# Reshaping an antibody Fv against a thioredoxin-like protein

A glycine, with no side chain to shield its backbone, sat in a loop at this site on a thioredoxin-like protein from Lachnospiraceae. Around it lay polar and charged residues, hydrophobic side chains on the strands, and a helix bearing acidic groups and a tyrosine.

Target sequence: MQVTLIVLFAHWCPKCNMMMPVVDEIEEVYKEQLEVVRIDIEKETEIAKDYSIQIVPTFVIMKQGNEVMRMAGIIGEEILKKRIETVIGK

Starting antibody Fv: VH: EVQLLESGGGLVQPGGSLRLSCAASGFSIRYHAMNWVRQAPGKGLEWVSSIEPFKDTKYYADSLKGRFTISRDNSKNTLYLQMNSLRAEDTAVYYCARMNFMRESIWGQGTLVTVSS VL: QSVLTQPPSASGTPGQRVTISCTGTSSNILDENPVSWYQQLPGTAPKLLIYGNSKRQSGVPNRFSGSKSGTSASLAISGLRSEDFADYYCGTLDDEADDIVFGGGTRLEIK

Backbone model:
């Protein structure tokens, strides 16, 4: 089962900058079970509409490319880890 | 207006090959998981294959045993299904679908594949 | 045989409420992943009714509702109308098989 964390962000977004170290830690801790994809909504200009993004950062967890969970804004590291572990089966 | 339009179905002999196409409009297939789902005459829905957004990781139903290949061409906004070594039990309407279990889904109208000698 | 079991048929009279069940043959298949419900009118492609267990697709009347509890998901249709004659499918991710799975479908007849 391929699990992917999509992180939608913008460079102008202070909350995104606060969350990136948490995302970096998650990527390292779960590197065998999780792929992290960071998407700059200013470079992928259609994605905010297409994904119905209203707030950045937005975290989308996918199994086989199918969205199973979504979170937005500042998320505590332990909460985000628990959400990811629920999806990967820990 | 978001649409999916399948083509390439038809009559083919057992052991033959066929390539299905699915043209998408109103959205970019690059951003979404894209799926093939089939339905044999008088039967239920059966998932066939998926391709992930961005990195193109591919998934197949175990029953296909490597006979089918999903692919897409993002520049043409088109999804493909290459079907080889076709069998009578592959006779079905094949649907292209943008499926998302937490969001809206879009289905095409289907294309019929008949495998018969 | 599908890992999601639905009754093969259901029926009701106009104005009544009917519930269609979708039950996982594995005790935890429905616990882990959201469930969608699809309507297939005769001779047409499936269309989405419910996603995320209980959220309605745009344009779907509120008389369609979905829920999930334990190993079972349900589609409820209230105020039945003749146009509700269709096949109804549940679908979800199957983590163990690395695939998407559909229930066998339920044919709803309006008497």
């Amino acid at each position: 089962m391929q699990v992917t964390l999509i992180v939608l962000f913008a460079h102008w977004c202070p909350k995104c900058n606060m969350m990136m170290p948490v995302v970096d830690e998650i990527e390292e801790v779960y590197k065998e079970q999780l792929e992290v994809v960071r998407i700059d909504i200013e470079k992928e200009t259609e994605i905010a509409k297409d994904y119905s993004i209203q707030i950045v950062p937005t975290f989308v967890i996918m199994k086989q490319g199918n969205e199973v969970m979504r979170m937005a804004g500042i998320i505590g590291e332990e909460i985000l880890k628990k959400r990811i572990e629920t999806v990967i089966g820990k | 207006e978001v649409q999916l339009l399948e083509s390439g179905g038809g009559l083919v002999q057992p052991g033959g090959s066929l390539r299905l196409s699915c043209a998408a409009s109103g959205f970019s297939i690059r951003y979404h998981a894209m799926n093939w789902v089939r339905q044999a005459p008088g039967k239920g829905l059966e998932w066939v294959s998926s391709i992930e957004p961005f990195k193109d990781t591919k998934y197949y139903a175990d029953s296909l045993k490597g006979r089918f290949t999903i692919s897409r061409d993002n520049s043409k906004n088109t999804l493909y299904l290459q079907m080889n070594s076709l069998r009578a039990e592959d006779t079905a309407v094949y649907y292209c679908a943008r499926m998302n279990f937490m969001r809206e889904s879009i289905w095409g109208q289907g294309t019929l594949v008949t495998v018969s000698s | 045989q599908s890992v999601l079991t639905q009754p093969p048929s259901a029926s009701g009279t106009p104005g009544q409420r009917v519930t269609i069940s979708c039950t996982g043959t594995s005790s935890n298949i429905l616990d882990e992943n959201p469930v969608s419900w699809y309507q297939q009118l005769p001779g047409t492609a499936p269309k989405l009714l419910i996603y995320g267990n209980s959220k309605r697709q745009s344009g779907v009347p509120n008389r369609f509702s979905g829920s999930k509890s334990g190993t079972s998901a349900s589609l409820a249709i209230s105020g039945l109308r003749s146009e509700d004659f269709a096949d109804y499918y549940c679908g979800t991710l199957d983590d163990e098989a690395d695939d998407i799975v559909f229930g066998g479908g339920t044919r709803l007849e309006i008497k």

All structures and binding outcomes described here were predicted by computation, and none was measured experimentally. A script chose the substitutions, and each candidate was built on and compared with the current lead, the best design up to that point. Residues are numbered sequentially along each chain, and those of the antibody are labelled heavy or light.

## Heavy F54T

With heavy F54T, the modelled complex seemed far more loosely bound. This CDR-H2 phenylalanine had rested against target I39 and I47, bridging a strand and the helix. The threonine variant could not be placed with confidence, so its contacts were unknown, but a small polar side chain was probably a poor cover for these hydrophobic residues. The starting design remained the current lead.

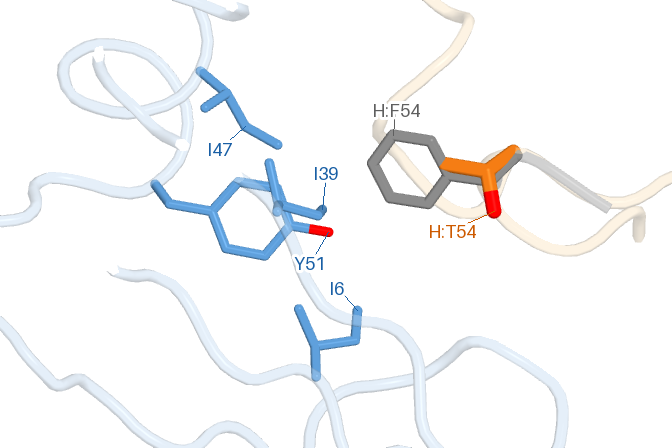
Heavy F54T is shown with the old side chain in gray, the new one in orange, and target I6, I39, I47 and Y51 in blue. Each close-up shows one of several predicted models, with close polar atoms joined by dashes; some don't hold up in repeat predictions, and the text doesn't count them.

## Heavy Y59Q

Heavy Y59Q, compared with the current lead, was predicted to preserve affinity. The CDR-H2 tyrosine had lain against target Q64, which glutamine only grazed. An aromatic ring thus appeared dispensable here, but the substitution offered no advantage and was not kept.

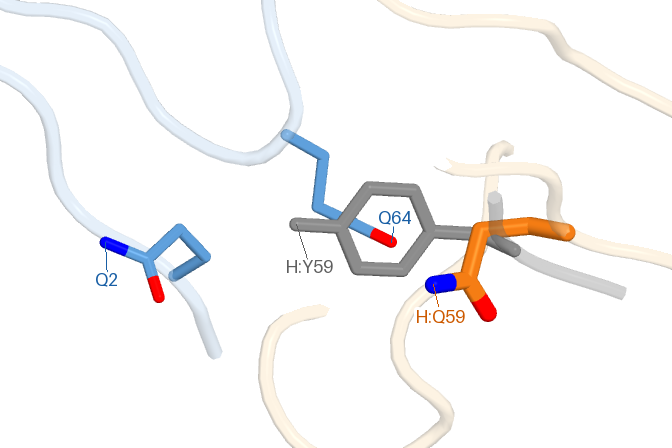
Heavy Y59Q is shown with target Q2 and Q64.

## Heavy Y31W

In the heavy Y31W mutant, predicted binding was preserved. Tyrosine in CDR-H1 had hydrogen-bonded to target E44 and lain along E46, I47 and D50. Tryptophan gave up that bond and leaned on target E44, I47 and Y51, keeping the backbone hydrogen bond to Y51.

Elsewhere, heavy S28 gained a hydrogen bond to target E46, and heavy F54 exchanged target I47 for V37. Gains and losses may have cancelled, and the tyrosine stayed.

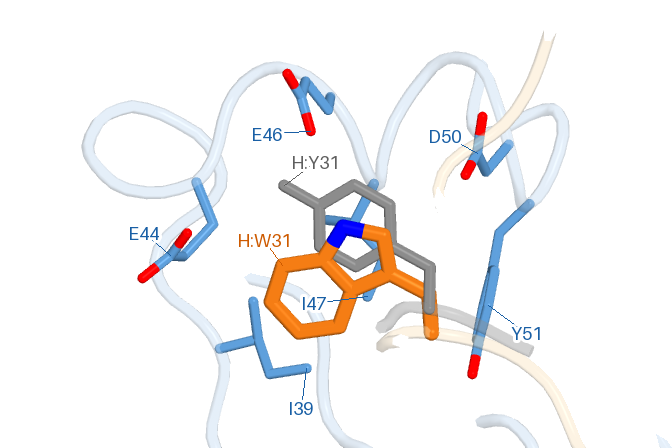
Heavy Y31W is shown with target E44, E46, I47, D50 and Y51.

## Heavy F27I

Heavy F27I was computed to be an affinity-neutral change. Phenylalanine and isoleucine at this CDR-H1 position both just brushed target D50, and neither side chain could hydrogen-bond to a carboxylate. The current lead was unchanged.

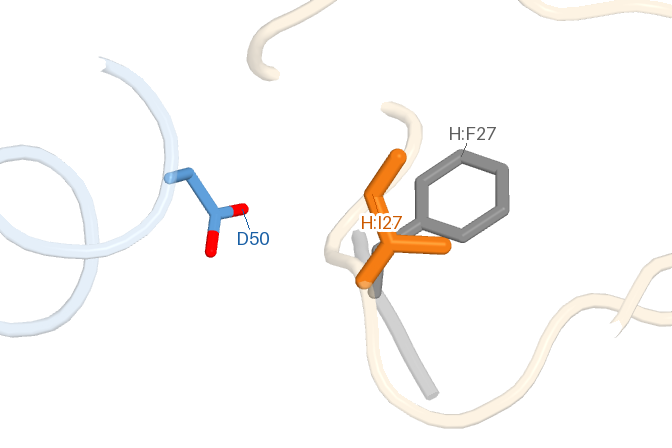
Heavy F27I is shown with target D50.

## Heavy A33L

Grafting heavy A33L onto the current lead improved its predicted grip. Like alanine, leucine at this CDR-H1 position lay against target G65, while heavy P53 gained contact with target M62. A glycine allows close approach to the backbone, and the larger nonpolar side chain may have filled that space better. The substitution was carried forward.

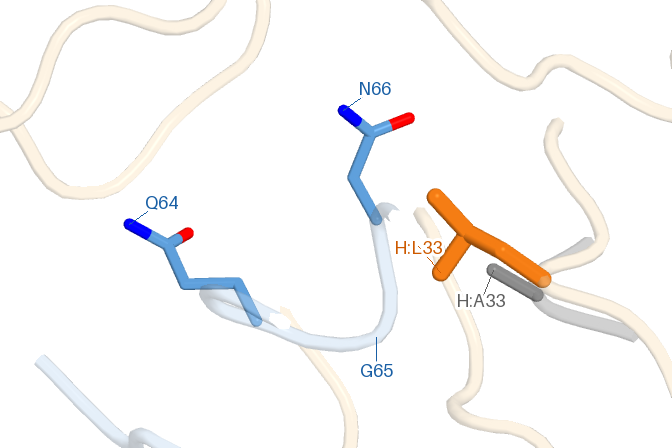
Heavy A33L is shown with target Q64, G65 and N66.

## Heavy P53A

With heavy P53A, the modelled complex seemed more loosely bound. The CDR-H2 proline had pressed against target M62, whereas alanine only skimmed target Y51. Removing the ring probably cost both hydrophobic contact and some rigidity next to heavy F54. Proline was retained.

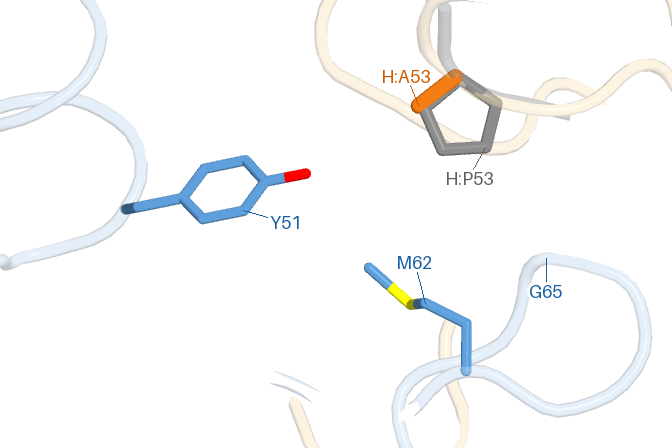
Heavy P53A is shown with target Y51, M62 and G65.

## Heavy F27W

Heavy F27W was predicted to reduce affinity relative to the current lead. Phenylalanine had grazed target D50, but tryptophan found no lasting contact. Heavy Y31 and H32 gained packing against target Y51, and heavy R103 a hydrogen bond to target S52. However, heavy P53 left target M62, and heavy K55 lost its hydrogen bond to target T4. The bulky ring may have shifted how the loops were seated, and the candidate was set aside.

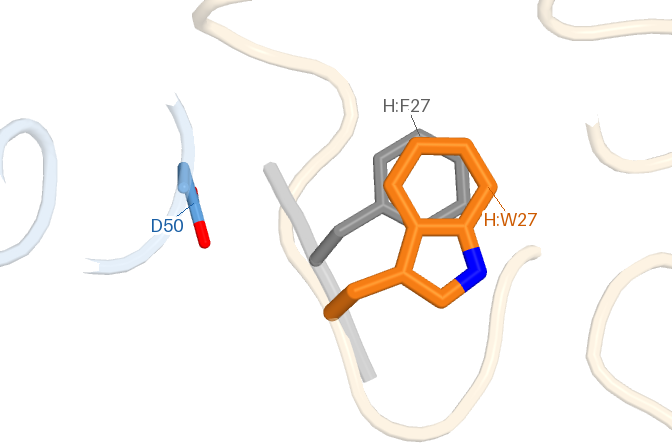
Heavy F27W is shown with target D50.

## Heavy F27N

In the heavy F27N mutant, computed binding was enhanced. Where phenylalanine had scarcely reached target D50, asparagine settled against it and formed a hydrogen bond. An amide can donate such a bond to a carboxylate, which plausibly explained a gain that isoleucine and tryptophan had not delivered. This candidate became the current lead.

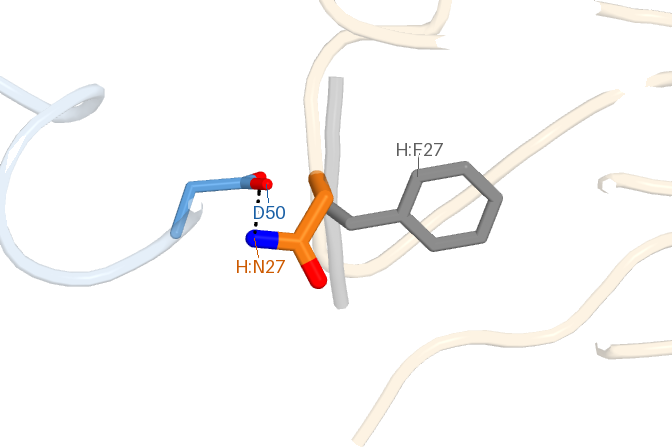
Heavy F27N is shown with target D50.

## Heavy S28T + Y31W + Y59E + light D98Y

Heavy S28T + Y31W + Y59E + light D98Y was predicted to be a strongly affinity-reducing change. In CDR-H1, heavy T28 made a backbone hydrogen bond to target D50, which serine had only brushed, and heavy H32 gained contact with target Y51. But heavy W31 lacked the tyrosine's hydrogen bond to target E44 and its packing against E46 and D50, and heavy N27 lost its bond to target D50.

Heavy E59 let go of target Q64, while light Y98 in CDR-L3 still touched that residue but no longer hydrogen-bonded to it. Heavy K55 also lost packing against target E35. The accumulated losses probably mattered, though no single substitution could be blamed. None was kept.

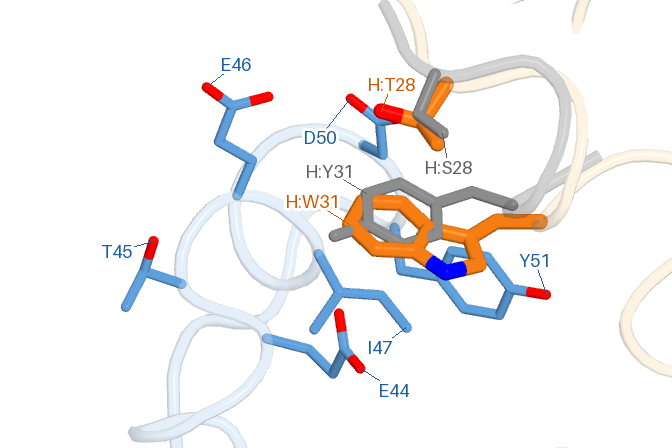
Heavy Y31W + S28T is shown with target E44, E46, I47, D50 and Y51.

## Heavy M99H

Introducing heavy M99H greatly loosened the current lead's predicted grip. Both side chains at this CDR-H3 position made only glancing contact with target N66, and heavy R103 gained contact with target Y51, so the contacts did not explain the result. The flexible methionine may have supported the loop from within, and it was retained.

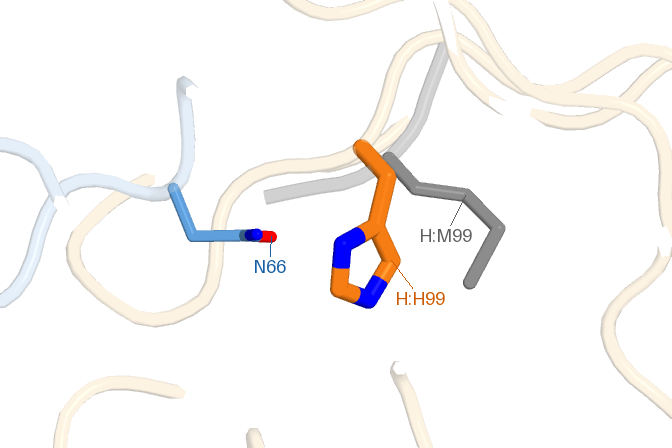
Heavy M99H is shown with target N66.

## Heavy N27F + S28T + H32F + K58T

With heavy N27F + S28T + H32F + K58T, the modelled complex seemed more tightly bound. Restoring heavy F27 and replacing heavy H32 removed their hydrogen bonds to target D50, but heavy T28 now bonded to it through both backbone and side chain. Heavy F32 lay against target D50 and Y51. Heavy position 58 in CDR-H2 had no stable target contact before or after.

CDR-H1 seemed to have moved its hydrogen bonding to a new position while adding aromatic packing, although the contributions could not be separated. The whole set was carried forward.

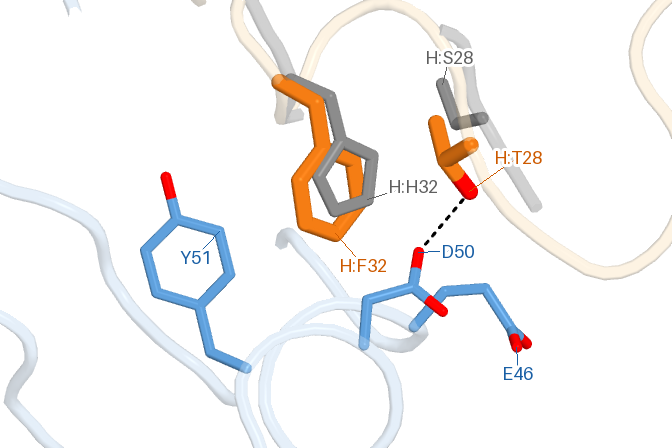
Heavy H32F + S28T is shown with target E46, D50 and Y51.

## Heavy Y59V

Heavy Y59V, compared with the current lead, was predicted to reduce affinity. Valine kept only a trace of the tyrosine's contact with target Q64. Glutamine had done likewise without penalty in an earlier background, so that loss alone was an incomplete explanation. A short, branched, nonpolar side chain may have suited the position less well. Tyrosine stayed.

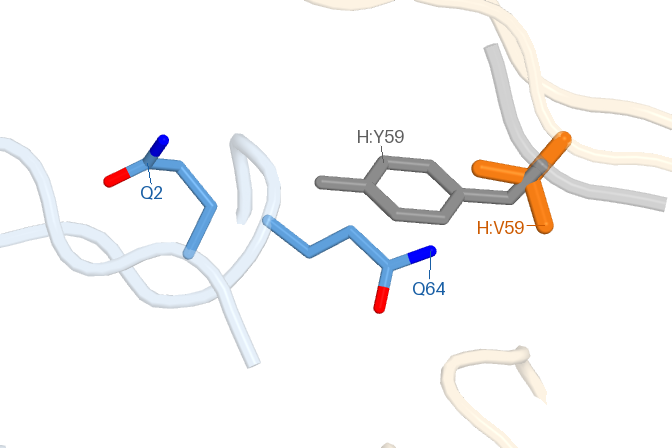
Heavy Y59V is shown with target Q2 and Q64.

## Light D98N

In the light D98N mutant, predicted binding was preserved. Asparagine remained against target Q64 without the aspartate's backbone hydrogen bond, and light E32 gained contact with target K90. The negative charge therefore seemed unnecessary, but the current lead was not replaced.

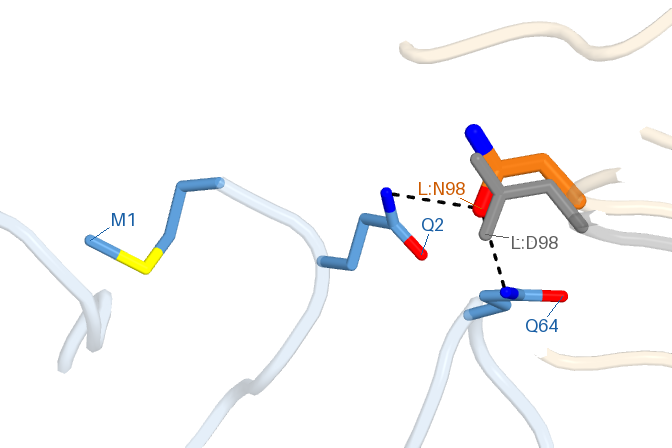
Light D98N is shown with target M1, Q2 and Q64.

## Heavy F54V

Heavy F54V was computed to be a strongly affinity-reducing change. Phenylalanine had spanned target I6, I39 and I47, while valine reached only I39. New contacts from heavy Y31 to target Y51 and from light L93 to target Q64 did not compensate. Together with the threonine result, this suggested that the patch needed a large side chain as well as a hydrophobic one. Phenylalanine was retained.

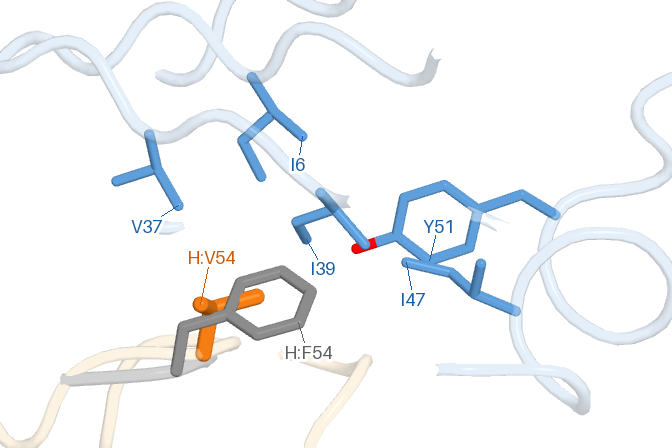
Heavy F54V is shown with target I6, V37, I39, I47 and Y51.

## Heavy L33S + Y59R + N100H + light D94L

Grafting heavy L33S + Y59R + N100H + light D94L onto the current lead greatly loosened its predicted grip. Heavy S33 only skimmed target G65 and N66, where leucine had rested on G65, and heavy R59 lost hold of target Q64. Light position 94 in CDR-L3 grazed target Q64 before and after.

In CDR-H3, heavy H100 sat more firmly against target E67 than asparagine had, but heavy F101 left target N66 and heavy M102 left target E67 and V68. Packing along this loop and strand appeared to have unravelled, with no one substitution isolated as the cause. The candidate was discarded.

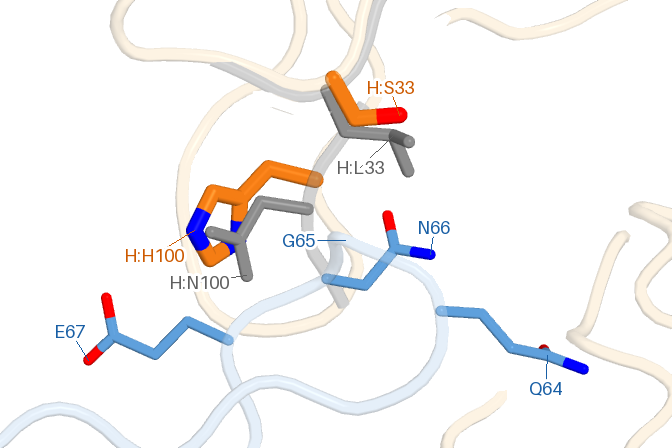
Heavy L33S + N100H is shown with target Q64, G65, N66 and E67.

## Light P34S

With light P34S, the modelled complex seemed more tightly bound. This CDR-L1 proline had touched target V68 in the starting design but by now made no persistent contact, and neither did serine. Heavy N100 gained a hydrogen bond to target E67, while heavy P53 and F101 lost contact with target G65 and N66, respectively. The benefit was presumably indirect, perhaps from a more flexible light-chain loop letting CDR-H3 resettle. The substitution was carried forward.

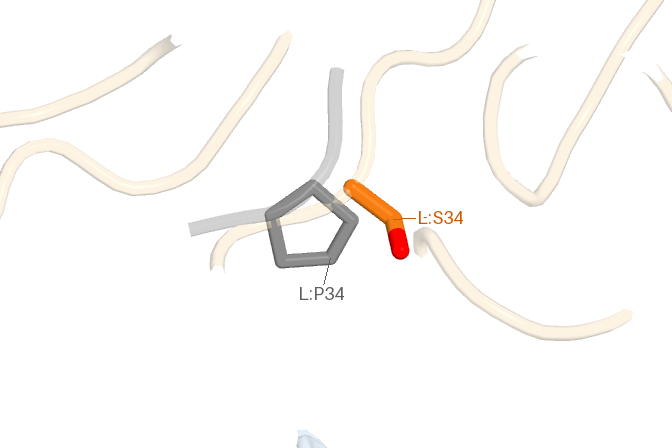
Light P34S is shown with no target residue near enough to be drawn.

## Heavy E52Y

Heavy E52Y was predicted to reduce affinity relative to the current lead. Tyrosine in CDR-H2 kept the glutamate's contacts with target Q64 and G65, reached Q2 and hydrogen-bonded to the Q64 backbone. Heavy F101 also regained target N66. However, heavy L33 lost target N66, and the hydrogen bonds from heavy K55 to target T4 and from heavy N100 to target E67 disappeared. The larger ring apparently gained its contacts at the expense of others, and glutamate stayed.

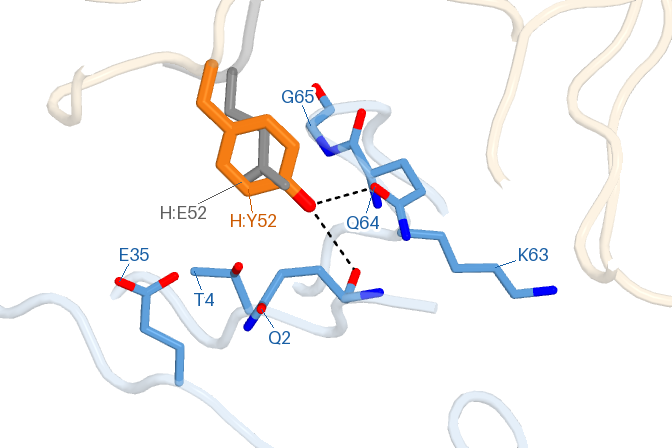
Heavy E52Y is shown with target Q2, T4, E35, K63, Q64 and G65.

## Heavy S28T + H32F + A33L + K58T + light P34S

The best design overall carried heavy S28T + H32F + A33L + K58T + light P34S, with heavy position 27 back at its original phenylalanine. It was predicted to bind far better than the starting design, and its interface was modelled with confidence.

Final sequence: VH: EVQLLESGGGLVQPGGSLRLSCAASGFTIRYFLMNWVRQAPGKGLEWVSSIEPFKDTTYYADSLKGRFTISRDNSKNTLYLQMNSLRAEDTAVYYCARMNFMRESIWGQGTLVTVSS VL: QSVLTQPPSASGTPGQRVTISCTGTSSNILDENSVSWYQQLPGTAPKLLIYGNSKRQSGVPNRFSGSKSGTSASLAISGLRSEDFADYYCGTLDDEADDIVFGGGTRLEIK

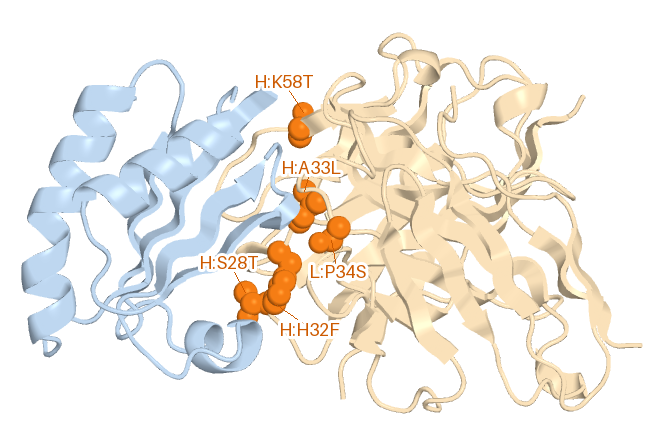
The whole final complex is shown with the target in pale blue, the antibody in pale orange, and side chains that differ from the start as orange spheres.

## What this target wants from a binder

The predictions favored a large hydrophobic ring at heavy position 54, covering target I6, V37, I39, I47 and Y51, with heavy P53 beside it on target M62. Along the helix, they favored aromatic residues at heavy 31 and 32 and a hydrogen-bond donor for target D50, supplied in the end by heavy T28. Over target G65, they preferred leucine to alanine at heavy 33.

Polar partners completed the favored interface. Heavy R30, K55 and R103 formed salt bridges with target E44, E35 and E67, respectively, and light D95 with target K63, although these positions were never varied. Serine was preferred at light 34, where it accompanied a hydrogen bond from heavy N100 to target E67.

The predictions argued against small residues at heavy 54, alanine at heavy 53, tryptophan at heavy 27, tyrosine at heavy 52, valine at heavy 59 and histidine at heavy 99. Overall, they favored keeping the hydrophobic patch covered and target D50 hydrogen-bonded, with extra bulk only where the surrounding loops could accommodate it.